# Substitutions in a nanobody against a bacterial plasmid stabilization protein

The surface covered by this nanobody was a helical face of a bacterial plasmid stabilization protein. Leucine, isoleucine, phenylalanine and valine side chains formed a nonpolar patch there, with an arginine toward one end and an aspartate toward the other.

Target sequence: MKFIIRSTARQDILNQFIYLIDQGVPNVASRFVDAVDETISRLTKQPNIGMPKKLKNPRLQGIRKWPVKGFEVVWIYYLVTKDALRVIRVLHGKRDINRILDSERD

Starting nanobody: QVQLVETGGGLVQPGGSLRLSCTASGFDFEPPAETWYRQAPGKQRELVAVIFIDDGRTNYTDSVRGRFTISRDNTKNMVYLQMNSLKPEDTAVYYCNVFLASSWGQGTQVTVSS

This is the structural model for those sequences.
């Protein structure tokens, strides 16, 4: 199946990349982007491996989460439609995930 | 389809300079950053430089800081890597990339040798 990375999820990935650059580890930043790409590719082949997450937001009913391979404190939050895997957010696990996702408009 | 074309590589003596150029096209989204990577034989590809499109901020890996400069010409949609004070350890194939684009160009070979 194909995938779509929402603009907010692209910004999430960029923010983590910037953080790693600012920590003085540009090689780690590069590996993080590769790992996100690889993990999304895995999810397009096996979209049901992600753990369901219950939210109050009806627009995100059926959302699943899966950790980024090699960066397991960072999670991909995604929806599966008939034709595509939609990457909704890419968030560090220490953030208030329910608050963030329950306020998500798309 | 994303297309990346790198030019400007060549053979140069230590202490010399080269300017690499990159054209990137075919995006269905506006990329937030553009990058240069390099890969020496038998080594992993490593990030060299990044430029952020919204504010023009740049960053570099430590081994090239002060010697290499990434820049962008918005009117030509071109990204450059000015490489000064070249050393033999800079020998590699250099690639440009666009953030979250999964495709790579052929790269351009830079060889620094006496």
């Amino acid at each position: 199946m194909k995938f779509i990375i929402r603009s907010t999820a692209r910004q999430d990935i960029l923010n983590q990349f910037i953080y790693l650059i600012d920590q003085g580890v540009p090689n780690v930043a590069s590996r993080f982007v590769d790992a996100v790409d690889e993990t999304i590719s895995r999810l397009t082949k096996q979209p049901n491996i992600g753990m369901p997450k219950k939210l109050k937001n009806p627009r995100l009913q059926g959302i699943r989460k899966w950790p980024v391979k090699g960066f397991e404190v960072v999670w991909i939050y995604y929806l599966v439609t008939k034709d595509a895997l939609r990457v909704i957010r890419v968030l560090h696990g220490k953030r208030d995930i329910n608050r963030i996702l329950d306020s998500e408009r798309d | 389809q994303v297309q990346l074309v790198e030019t400007g590589g060549g053979l140069v003596q230590p202490g010399g300079s080269l300017r690499l150029s990159c054209t990137a096209s075919g995006f269905d989204f506006e990329p937030p950053a553009e990058t240069w990577y390099r890969q020496a034989p038998g080594k992993q590809r490593e990030l060299v430089a990044v430029i952020f499109i919204d504010d023009g901020r740049t960053n570099y890996t430590d081994s090239v800081r002060g010697r290499f400069t990434i820049s962008r010409d918005n009117t030509k949609n071109m990204v450059y890597l000015q490489m000064n004070s070249l050393k033999p350890e800079d020998t590699a194939v250099y690639y440009c990339n666009v953030f979250l684009a999964s495709s790579w160009g052929q790269g351009t070979q830079v060889t620094v040798s006496s």

All structures and binding outcomes here were computed, and none came from experiment. Residues are numbered sequentially along each chain, not by an antibody scheme. Each step made one substitution in the incumbent, the best design up to that point, and was compared with it.

## Step 1: P32L

Binding affinity following P32L was predicted to be much higher, and the variant became the incumbent. In CDR1, Pro32 had rested against the target's Leu14. Leucine kept that contact and also reached Arg10, while the binder's Phe52 picked up the target's Phe17. The longer nonpolar side chain probably covered the helix more fully.

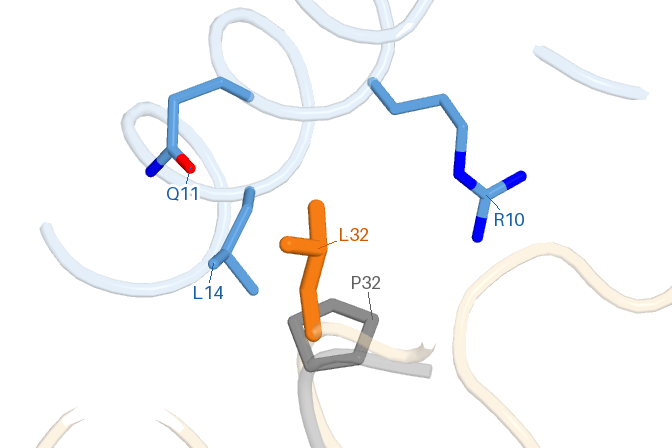
P32L is shown near the target's Arg10, Gln11 and Leu14, with the old side chain gray, the new one orange and target residues blue. Throughout, dashed lines are the polar contacts of just the one model drawn; the discussion ignores those that don't recur across predictions.

## Step 2: F99L

Taken alone, the F99L variant was expected to bind less tightly than the incumbent, and was dropped. Phe99, in CDR3, had lain against the target's Ile13, Leu14, Phe17 and Val33, with a backbone hydrogen bond to Arg10. Leucine lost Ile13 and the hydrogen bond. A new contact between the binder's Val50 and the target's Phe17 apparently did not compensate.

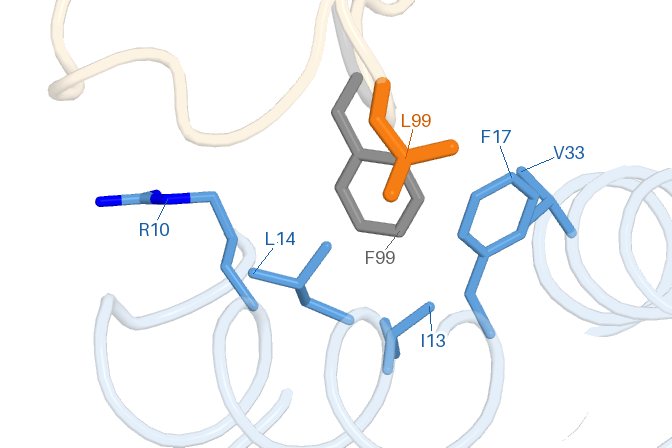
F99L is shown with the target's Arg10, Ile13, Leu14, Phe17 and Val33.

## Step 3: R57S

Under R57S, predicted affinity fell sharply, so arginine stayed. Arg57, in CDR2, had only grazed the target's Ile18 and Asp22, yet the serine variant could not be placed reliably on the target. Such light contact hardly explained the loss, though a positive charge near Asp22 may have mattered.

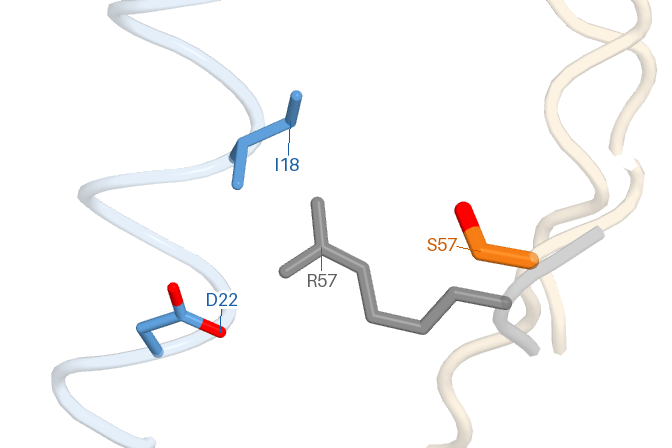
R57S is shown beside the target's Ile18 and Asp22.

## Step 4: E30P

The E30P variant was judged about equal to the incumbent in modelled binding, and was not kept. Neither glutamate nor proline at this CDR1 position touched the target consistently, which may be why removing a charge and stiffening the backbone mattered so little.

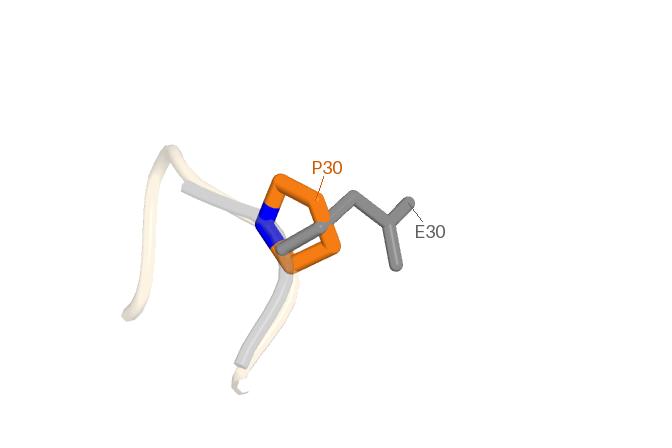
E30P is shown with no target residue close enough to draw.

## Step 5: F29D

When F29D was applied, predicted binding persisted essentially unchanged, and the incumbent stood. Phe29, in CDR1, had leaned on the target's Arg10, whereas aspartate only brushed it. Despite the opposite charges, no salt bridge appeared.

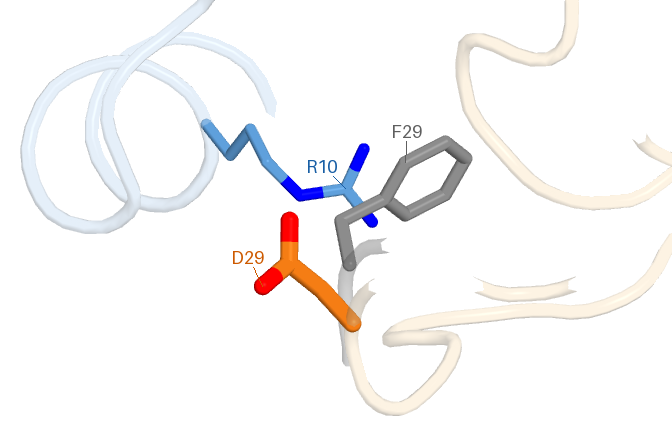
F29D is shown beside the target's Arg10.

## Step 6: F29W

The computation for F29W gave practically unaltered binding, so phenylalanine remained. Tryptophan lay against the target's Arg10 just as the smaller ring had, and its extra surface found no new partner.

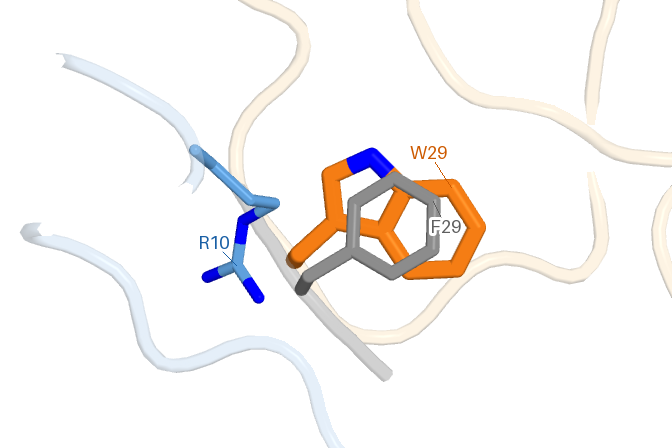
F29W is shown beside the target's Arg10.

## Step 7: F99Y

Predicted affinity following F99Y turned out far lower, and the substitution was discarded. Phe99's contacts with the target's nonpolar patch and Arg10 gave way to no dependable binding arrangement. Tyrosine adds only a hydroxyl, which may have been too bulky or too polar for that spot.

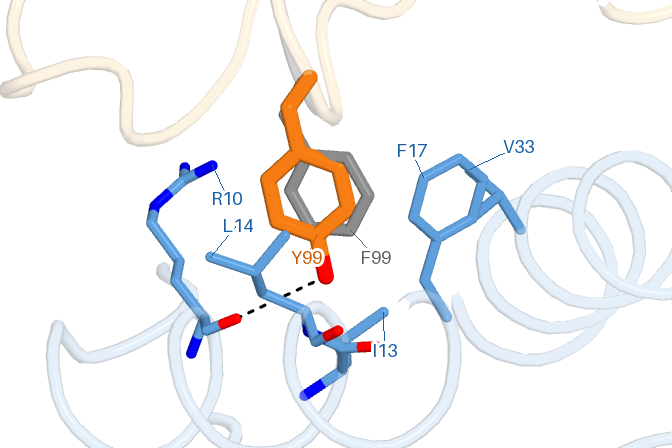
F99Y is shown with the target's Arg10, Ile13, Leu14, Phe17 and Val33.

## Step 8: F29Y

On its own, F29Y was expected to bind about as tightly as the incumbent, and was set aside. Tyrosine preserved the contact with the target's Arg10. With aspartate and the aromatic rings all faring alike, position 29 seemed to contribute little.

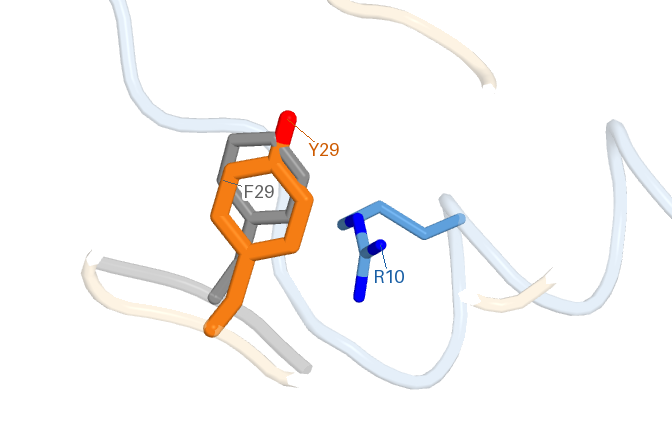
F29Y is shown beside the target's Arg10.

## Step 9: P31V

Under P31V, modelled affinity moved upward, and the variant, also carrying P32L, became the incumbent. Neither residue at this CDR1 position made lasting contact with the target, but the binder's framework residue Leu47 now met the target's Phe17. The benefit was presumably indirect, perhaps because removing proline let the loop settle differently.

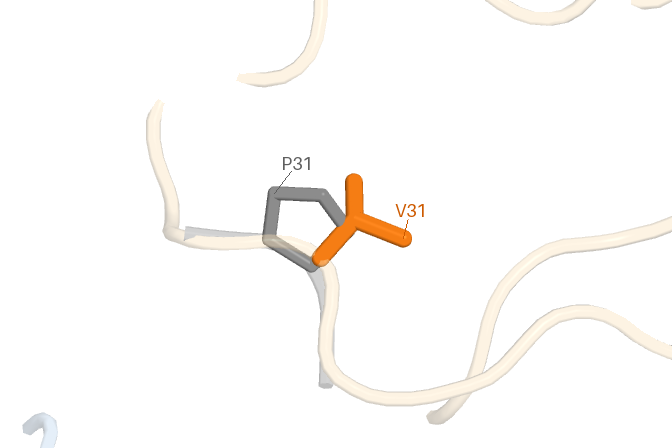
P31V is shown with no target residue close enough to draw.

## Step 10: F99L

With Val31 in place, F99L was judged far worse in predicted binding, and was not adopted. Leucine again held the target's Leu14, Phe17 and Val33 but let go of Ile13. The binder's Leu100 gained contact with Val33, apparently without making up for the missing ring.

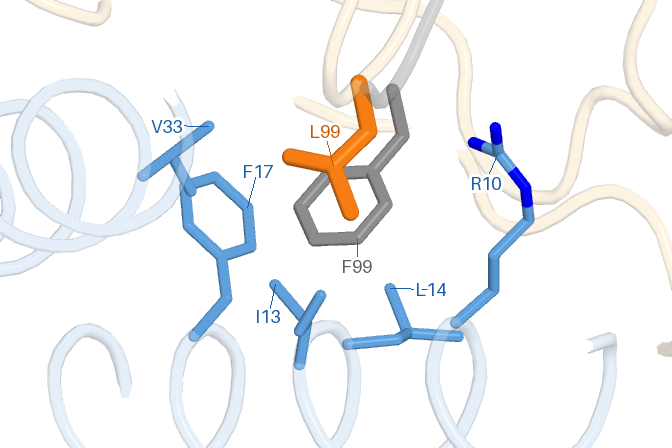
F99L is shown with the target's Arg10, Ile13, Leu14, Phe17 and Val33.

## Step 11: R57H

When R57H was applied, computed binding weakened greatly, leaving the incumbent in place. In that design, Arg57 formed a salt bridge with the target's Asp22, whereas histidine made no stable contact. Histidine is shorter and mostly uncharged, so this result and the serine one suggested a need for arginine's reach and charge.

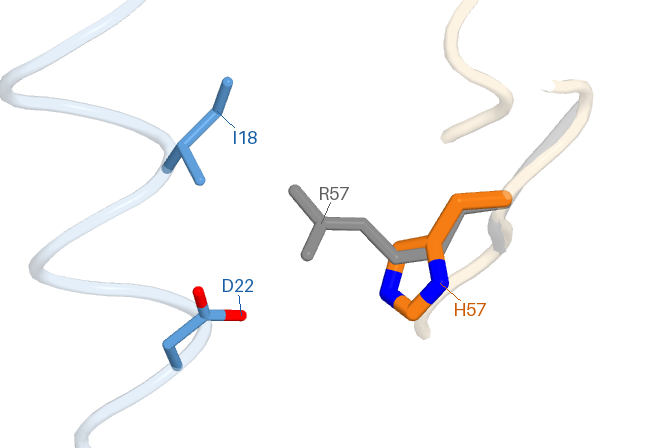
R57H is shown beside the target's Ile18 and Asp22.

## Step 12: L100P

The calculation for L100P indicated much weaker binding, and leucine was retained. Leu100, in CDR3, had pressed against the target's Arg10 and Ile13, while the proline variant yielded no trustworthy complex. Proline offers less reach and restricts the backbone, so it may also have displaced the neighboring Phe99.

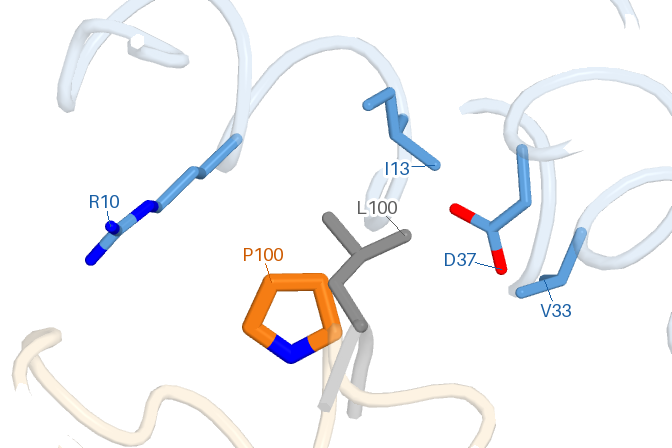
L100P is shown with the target's Arg10, Ile13, Val33 and Asp37.

## Step 13: F52Q

Binding affinity following F52Q was predicted to be higher, and the variant became the incumbent. Phe52, in CDR2, had covered the target's Leu14, Phe17 and Ile18, whereas glutamine merely skimmed Leu14 and Ile18. Elsewhere, the binder's Leu32 gained contact with the target's Gln11, Ala33 with Leu14, and Leu47 with Ile21. Removing the ring may have let the surrounding binder surface sit closer.

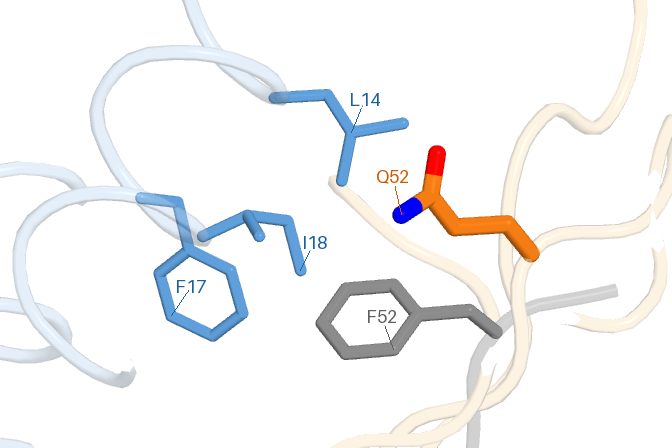
F52Q is shown with the target's Leu14, Phe17 and Ile18.

## Step 14: F99W

By itself, F99W was expected to bind far less tightly than the incumbent, and was rejected. Tryptophan kept all of Phe99's nonpolar partners, and it added packing against the target's Arg10 and a hydrogen bond to that residue's backbone. These contacts did not explain the loss, although the larger ring may have strained the fit.

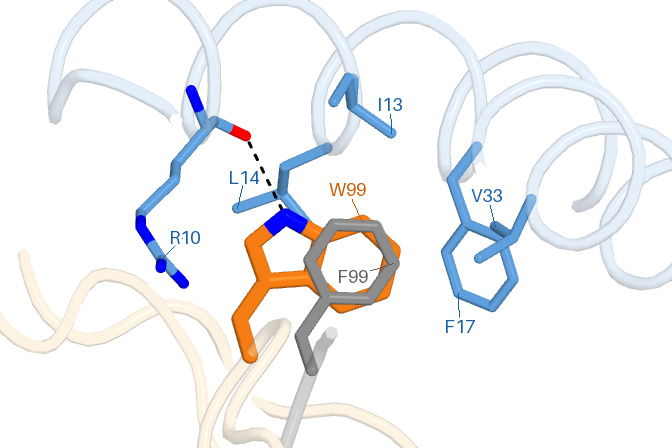
F99W is shown with the target's Arg10, Ile13, Leu14, Phe17 and Val33.

## Step 15: F99L

Under F99L, now alongside Gln52, predicted affinity scarcely moved, and the incumbent was kept. Leucine once more missed the target's Ile13, and the binder's Ala33 lost Leu14. The contacts did not reveal why this was tolerated here, but the cost of the smaller side chain evidently varied with the rest of the design.

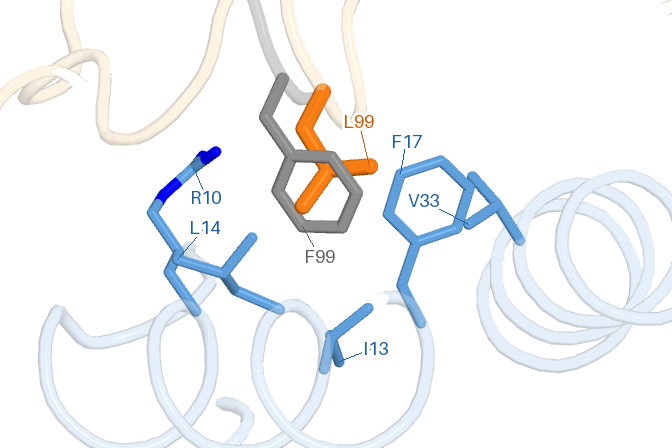
F99L is shown with the target's Arg10, Ile13, Leu14, Phe17 and Val33.

## Step 16: F99H

The F99H variant was judged worse in modelled binding, so Phe99 stayed. Histidine kept the target's Ile13, Leu14 and Phe17 and formed a hydrogen bond to the Leu14 backbone, but lost Val33. A smaller, polar ring probably suited this oily patch less well.

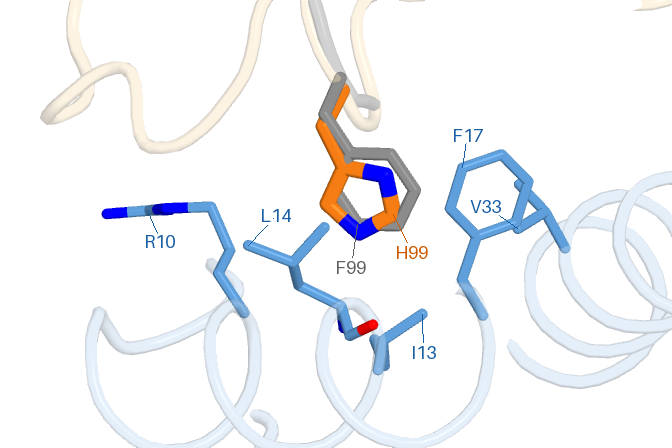
F99H is shown with the target's Arg10, Ile13, Leu14, Phe17 and Val33.

## The final design

The best design overall carried P31V, P32L and F52Q. It was predicted to bind far better than the starting nanobody, with a confidently modelled interface.

Final nanobody: QVQLVETGGGLVQPGGSLRLSCTASGFDFEVLAETWYRQAPGKQRELVAVIQIDDGRTNYTDSVRGRFTISRDNTKNMVYLQMNSLKPEDTAVYYCNVFLASSWGQGTQVTVSS

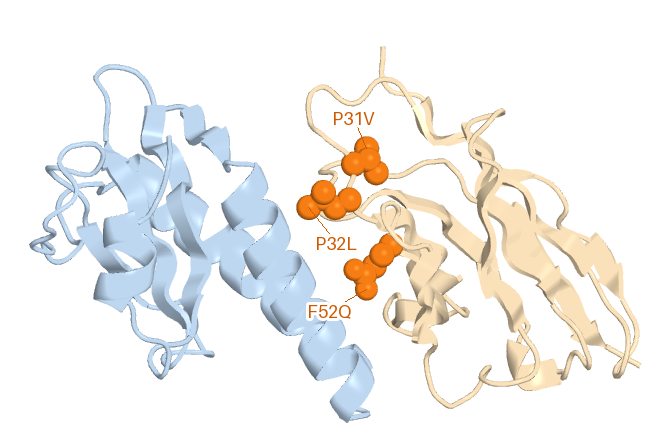
The whole final complex is shown with the target pale blue, the binder pale orange and the side chains that differ from the start as orange spheres.

## What this target wants from a binder

The predictions favored nonpolar coverage of the helical face, centered on CDR3. Phenylalanine at binder position 99 spanned the target's Ile13, Leu14, Phe17 and Val33, and leucine at 100 covered Arg10 and Ile13. In CDR1, leucine was preferred to proline at 32, where it met Arg10 and Gln11, and valine to proline at 31, probably for the loop's shape. Positions 29 and 30 tolerated the substitutions tried.

Further along the target, the binder's Leu47 lay on Phe17 and Ile21, Val50 and Asn59 met Ile18, and Asn59 formed a hydrogen bond with Asp22, though none of these binder positions was varied. The predictions favored glutamine over phenylalanine at 52. They also favored arginine at 57, even though its salt bridge to Asp22 was not a steady feature of the final model.

The models argued against larger or more polar rings at 99, proline at 100, and serine or histidine at 57. Leucine at 99 at best matched phenylalanine. Extra contacts alone did not ensure better predicted binding, as tryptophan at 99 showed.